Student: What is the target, and where does the binder sit?

Tutor: It is a bacterial AlpA family phage regulatory protein. The binder, a nanobody, covers a mostly helical surface that mixes hydrophobic and charged side chains. Every structure and binding outcome here comes from prediction, not measurement.

Student: The target sequence is: MQKQGQTILTGKKMITAYMGRSWRVIQKWIDERHFPARKIDGVWESDMELIIDWRKKEIQRQLKKTWN

The starting nanobody, numbered sequentially rather than by an antibody scheme, is: QVQLVESGGGMVQPGGSLRLSCAASGFTFSNNFMHWVRRAPGKGPEWVSTINIRGGITSYADSVEGRFTISRDNAKNTLYLQMNSLKPEDTALYYCAKLSPDPNGNLELYWGQGTQVTVSS

The predicted pose of the binder on its target:
Amino acid sequence: MQKQGQTILTGKKMITAYMGRSWRVIQKWIDERHFPARKIDGVWESDMELIIDWRKKEIQRQLKKTWN
Amino acid sequence: QVQLVESGGGMVQPGGSLRLSCAASGFTFSNNFMHWVRRAPGKGPEWVSTINIRGGITSYADSVEGRFTISRDNAKNTLYLQMNSLKPEDTALYYCAKLSPDPNGNLELYWGQGTQVTVSS
């Protein structure tokens, strides 16, 4: 797997821009769906690759439910 | 109303190539991660690939990495899957999908009717 350089998302603004969603929606996912973000010293931080992995897992989970 | 319409499937010999398209409407395409999933005969559905909202970050299932390329054109509201070096095990109904919040914030999966890809000698 090739490294793509730095993938860290620092702050609500970067996370919302990457996700295309408001912070309110992302906060709900942090609270309820294990969205991969942490608050470190007052600043929210996430990661582009962790978010991709999170979406893959949610797709797989929903496909198993819908298909059955 | 969300609509996803897949196209570009067909029959091809092993080693061949196909390019799938997905026309999207009824939502803001450029704000949504997009996905390809597939269902092979006799198997459950399989995640194939994911692309972020701007197209700079992609991910693939191990079984297709190096052979398939996901891409998007946000100006045309279209998602693509370039499939090269096709194998008989790639035979499946291929679906374009999005995973988005409903009004209550719960994640909901949307997918189209699919396009059939058949790889046989």

That is our reference until a mutant improves on it. Binder Asn104, in CDR3, makes a backbone hydrogen bond with target Lys28. True or false: Asn104→Asp binds less tightly than the reference.

Tutor: False; predicted binding is roughly equal. The aspartate only grazes target Lys28, so that bond seems dispensable.

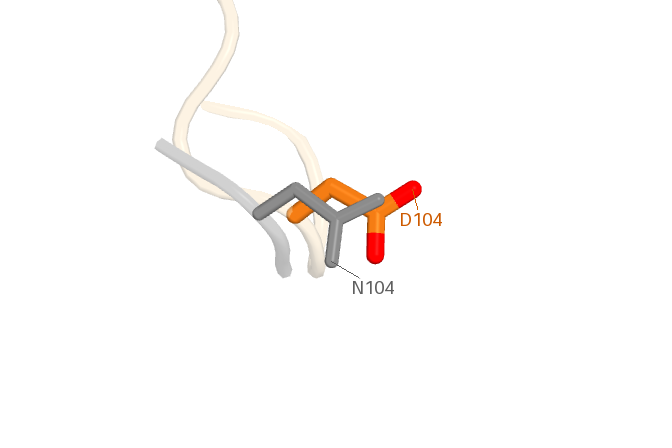
Binder Asn104→Asp, with the old side chain gray and the new one orange; target residues, otherwise blue, are too distant to appear. Each close-up shows one of several predicted models, with close polar atoms joined by dashes; the discussion ignores those that don't recur across predictions.

Student: Binder Ser100 hydrogen-bonds to target Arg21. With Ser100→Gln, does the nanobody no longer bind as well?

Tutor: It is predicted to bind just as well, although the glutamine finds no lasting partner. Binder Lys98 comes near the similarly charged target Arg21, and binder Leu99 trades its backbone bond with target Arg55 for packing.

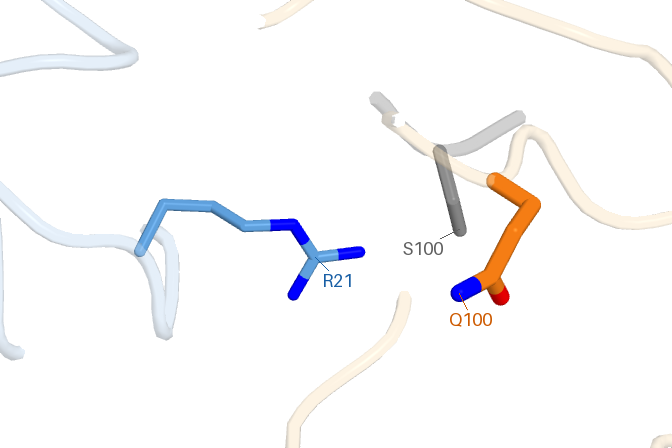
Binder Ser100→Gln beside target Arg21.

Student: Binder Phe33, in CDR1, lies against target Tyr18, Met19, Ile51, Ile52 and Arg55. Does Phe33→Gln leave binding unchanged?

Tutor: No, predicted binding goes down, and no reliable placement emerges. A polar amide probably cannot replace the ring on this largely hydrophobic patch.

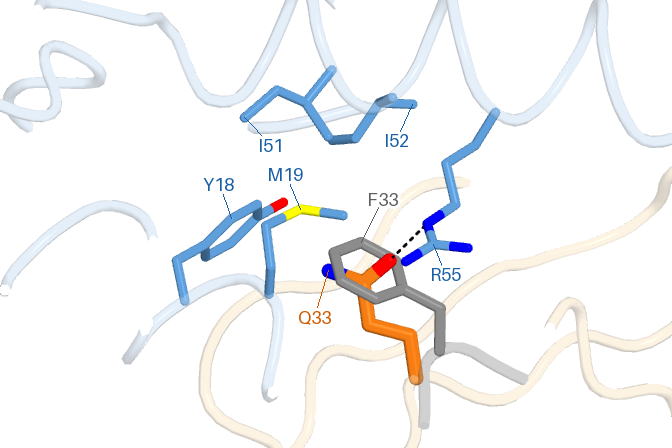
Binder Phe33→Gln among target Tyr18, Met19, Ile51, Ile52 and Arg55.

Student: Back to binder Asn104 and its backbone bond with target Lys28. True or false: Asn104→Lys binds less tightly.

Tutor: False; computed binding is about equal. The lysine hardly reaches target Lys28. Either charge is tolerated, suggesting this side chain contributes little.

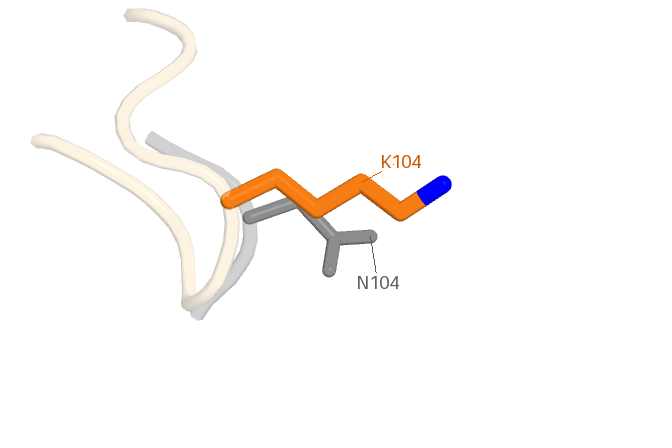
Binder Asn104→Lys, with no target residue near enough to show.

Student: Binder Asn32 hydrogen-bonds to target Arg21. True or false: with Asn32→Phe, binding falls short of the reference.

Tutor: True, it is predicted to bind less well. The ring rests on target Arg21 without that bond, and binder Leu99 loses its backbone bond to target Arg55. A polar partner probably suits the arginine better here.

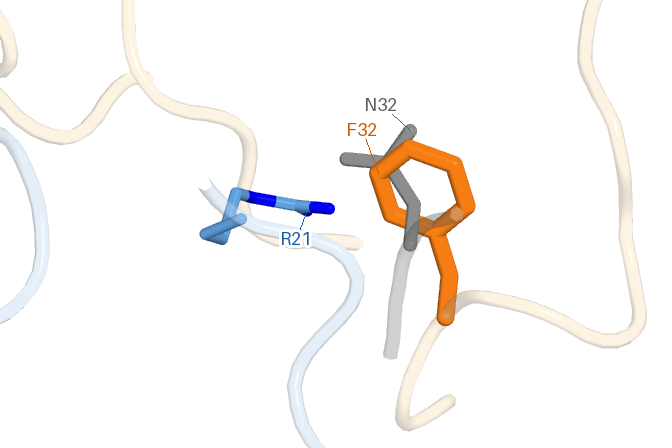
Binder Asn32→Phe beside target Arg21.

Student: Binder His35, in CDR1, touches target Arg55 and Ile59. Does His35→Tyr leave binding unchanged?

Tutor: No, predicted binding goes up, and this mutant becomes the reference. Tyrosine touches the same pair, perhaps filling the space better with its larger ring. Binder Asn52 gains a hydrogen bond to target Tyr18, while binder Leu109 and Trp111 lose contact with target Leu63 and Trp67, respectively.

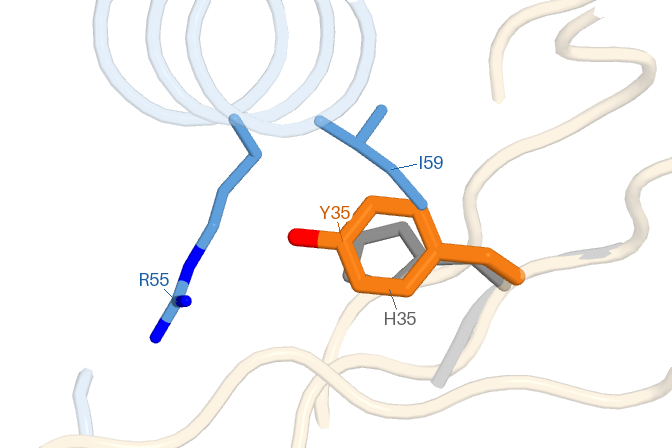
Binder His35→Tyr with target Arg55 and Ile59.

Student: Binder Thr50, in CDR2, now rests on target Ile52. Does Thr50→Ser bind less tightly than the new reference?

Tutor: Yes, far less tightly in the prediction, with no dependable pose. Serine lacks threonine's methyl group, which may be needed for a snug fit against the isoleucine.

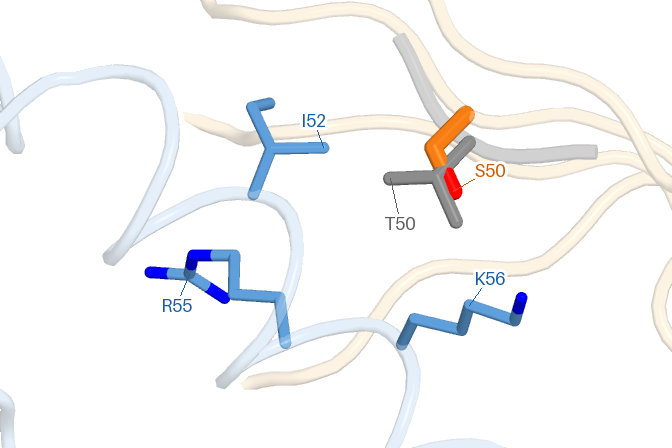
Binder Thr50→Ser with target Ile52, Arg55 and Lys56.

Student: Binder Asn31 touches target Gly20 and makes a backbone bond with target Arg21. True or false: Asn31→Trp no longer binds as well.

Tutor: False; it is expected to bind just as well. The glycine contact goes, as does binder Ile53's contact with target Tyr18. The backbone bond survives, which may explain the tolerance.

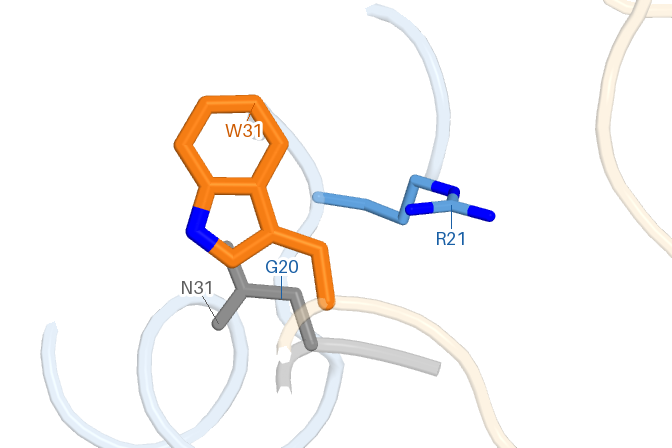
Binder Asn31→Trp with target Gly20 and Arg21.

Student: Binder Gly105, in CDR3, has a backbone bond with target Trp29. Is binding unchanged by Gly105→Leu?

Tutor: No, predicted binding drops sharply. Leucine touches target Lys28, Trp29 and Glu32, with a backbone bond to target Arg33 instead. However, binder Thr50, Pro101 and Asn104 lose their respective interactions with target Ile52, Val25 and Lys28. Making room for a side chain probably displaces the loop.

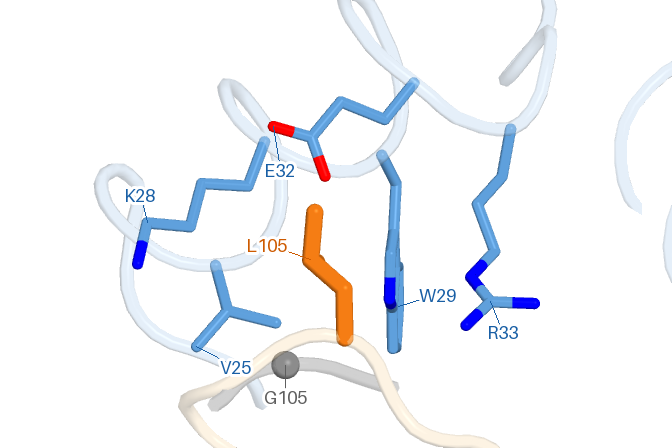
Binder Gly105→Leu among target Val25, Lys28, Trp29, Glu32 and Arg33.

Student: Binder Ile53 leans on target Tyr18. True or false: Ile53→Met binds less tightly.

Tutor: False; modelled binding is roughly equal. Methionine reaches target Met19 as well, while binder Asn31 leaves target Gly20. Either hydrophobic side chain seems adequate.

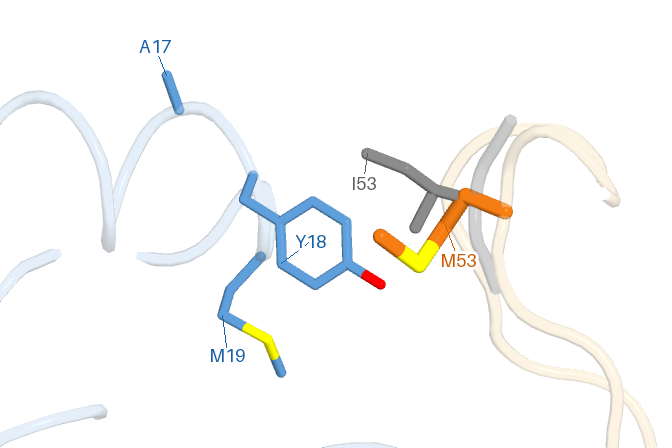
Binder Ile53→Met with target Ala17, Tyr18 and Met19.

Student: Take binder Thr50 again, against target Ile52. With Thr50→Trp, does binding fall short of the reference?

Tutor: Yes, predicted binding is far weaker, and the placement is uncertain. Tryptophan is probably too bulky. Since the smaller serine also fares badly, this position seems to need a close match in size.

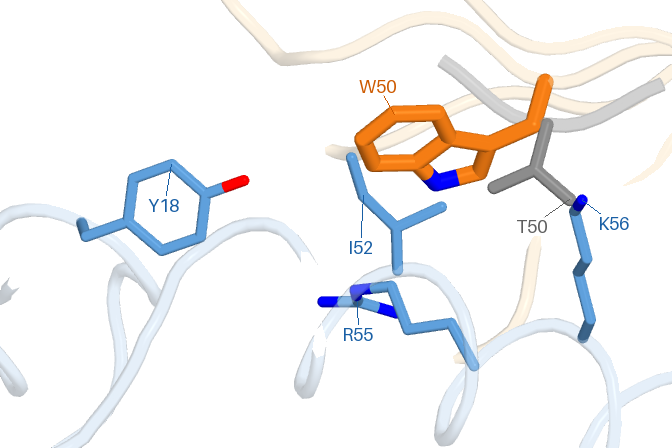
Binder Thr50→Trp with target Tyr18, Ile52, Arg55 and Lys56.

Student: Binder Ser59, in CDR2, only brushes target Ile52. Does Ser59→Phe leave binding unchanged?

Tutor: No, computed binding falls steeply, with no trustworthy pose. That faint contact does not explain the loss, though there may be no room for a ring.

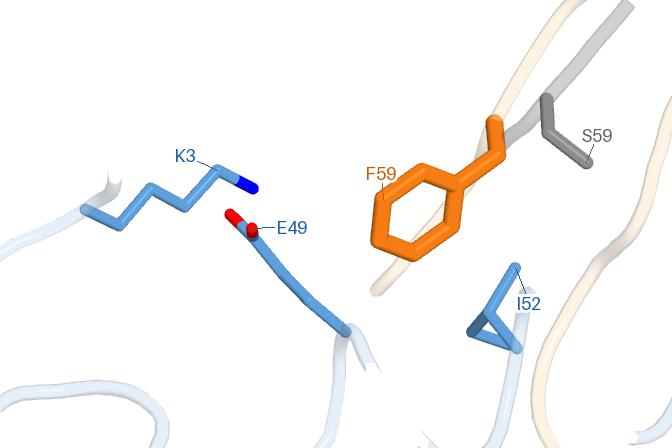
Binder Ser59→Phe with target Lys3, Glu49 and Ile52.

Student: Binder Asn104 still has its backbone bond with target Lys28. With binder Tyr35 present, does Asn104→Asp bind less tightly?

Tutor: No, predicted binding is again about equal. This time the backbone bond stays, and the negative charge brings no evident benefit.

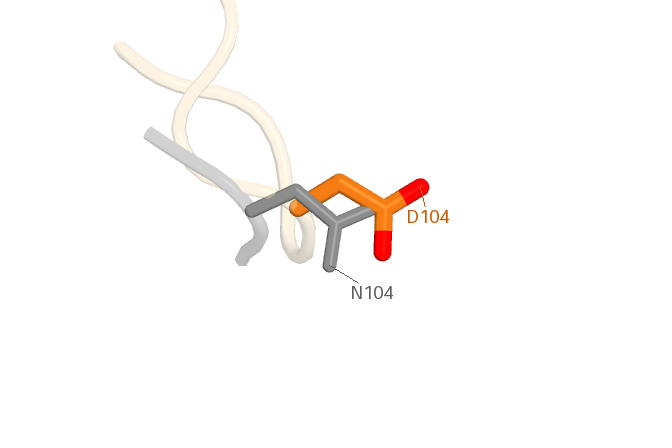
Binder Asn104→Asp, with no target residue close enough to draw.

Student: Binder Ile57, in CDR2, sits against target Met48 and Ile52. True or false: with Ile57→Gln, the nanobody no longer binds as well.

Tutor: False; it is predicted to bind better, so the change joins Tyr35 in the reference. Glutamine keeps target Met48, leaves target Ile52 and hydrogen-bonds to target Tyr18 in place of binder Asn52. Binder Ile53 shifts from target Tyr18 to Met19, and binder Leu109 regains target Leu63. A side chain that packs but has a polar tip may suit the tyrosine's surroundings.

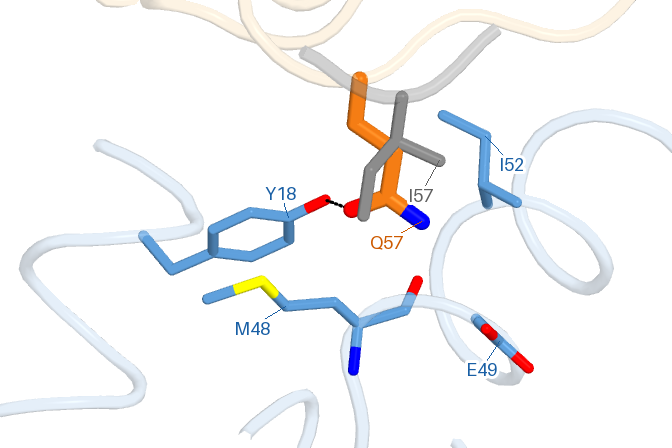
Binder Ile57→Gln with target Tyr18, Met48, Glu49 and Ile52.

Student: Binder Tyr35 contacts target Arg55 and Ile59. Does Tyr35→Leu leave binding unchanged?

Tutor: No, predicted binding goes down greatly. Leucine keeps only target Ile59. Binder Phe33 also loses target Ile51 and Ile52, and binder Asn52 loses target Tyr18. Histidine and tyrosine both reach the arginine, so a flat ring may help seat this whole region.

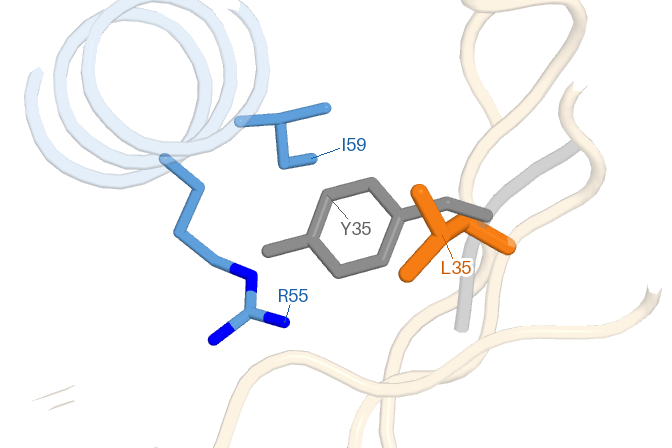
Binder Tyr35→Leu with target Arg55 and Ile59.

Student: Binder Asn52, in CDR2, rests against target Tyr18. True or false: Asn52→Leu binds less tightly.

Tutor: True, much less tightly by prediction, and no convincing pose emerges. Leucine is similar in size but its side chain cannot hydrogen-bond, so polarity may matter here.

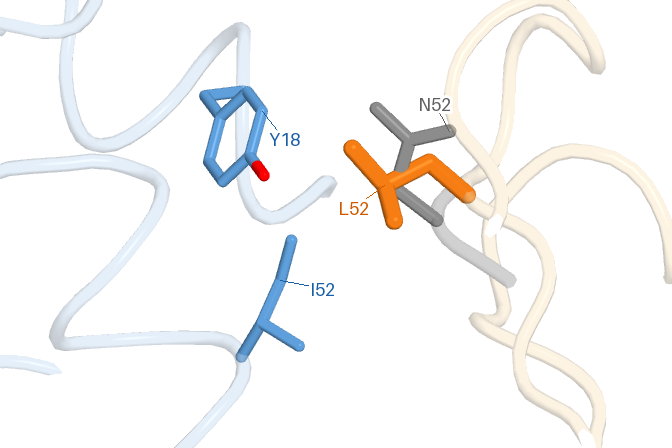
Binder Asn52→Leu with target Tyr18 and Ile52.

Student: At that same contact with target Tyr18, does binder Asn52→Asp fall short of the reference?

Tutor: No, it is predicted to bind better and becomes the reference. Aspartate both touches and hydrogen-bonds to target Tyr18, and binder Ile53 returns from target Met19 to that tyrosine. The carboxylate is probably a better acceptor for the tyrosine's hydroxyl than the amide is.

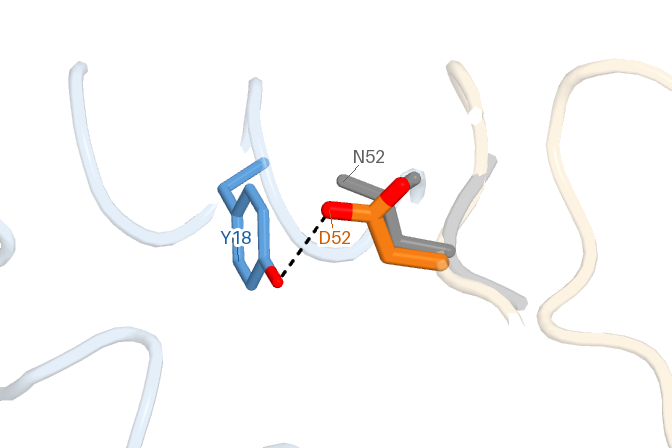
Binder Asn52→Asp beside target Tyr18.

Student: Which design is best overall?

Tutor: His35→Tyr + Asn52→Asp + Ile57→Gln, which has a confidently modelled interface and far better predicted binding than the start. Here binder Asp52 holds the bond to target Tyr18, while binder Gln57 keeps only its contact with target Met48.

Its sequence is: QVQLVESGGGMVQPGGSLRLSCAASGFTFSNNFMYWVRRAPGKGPEWVSTIDIRGGQTSYADSVEGRFTISRDNAKNTLYLQMNSLKPEDTALYYCAKLSPDPNGNLELYWGQGTQVTVSS

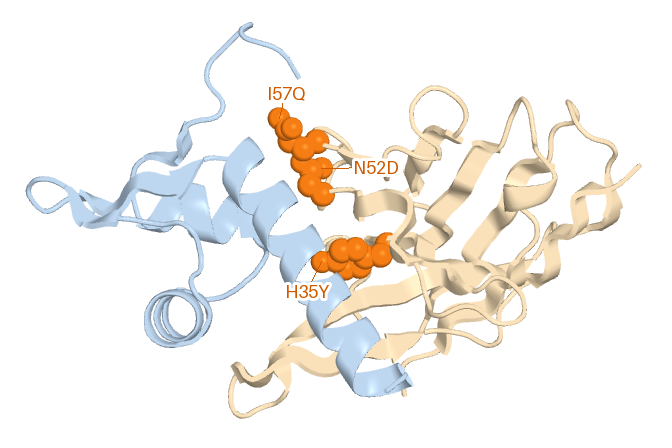
The whole final complex, with the target pale blue, the binder pale orange and the changed binder side chains Tyr35, Asp52 and Gln57 as orange spheres.

Student: So what does this target want from a binder?

Tutor: The predictions favor aromatic rings at binder positions 33 and 35, covering the target patch from Tyr18 and Met19 across to Arg55 and Ile59. They favor polar residues around it: binder Asp52 and Gln57 near target Tyr18, and binder Asn32 at target Arg21. Binder Leu99, Pro101 and Leu107 in CDR3, and framework Val37, Pro45 and Trp47, add hydrophobic contacts, though no mutant tests them.

Binder positions 31, 53, 100 and 104 tolerate the changes tried. Elsewhere on the binder, the predictions favor keeping Thr50 and Gly105, and avoiding glutamine at 33, leucine at 35 or 52, and a bulky ring at 32 or 59.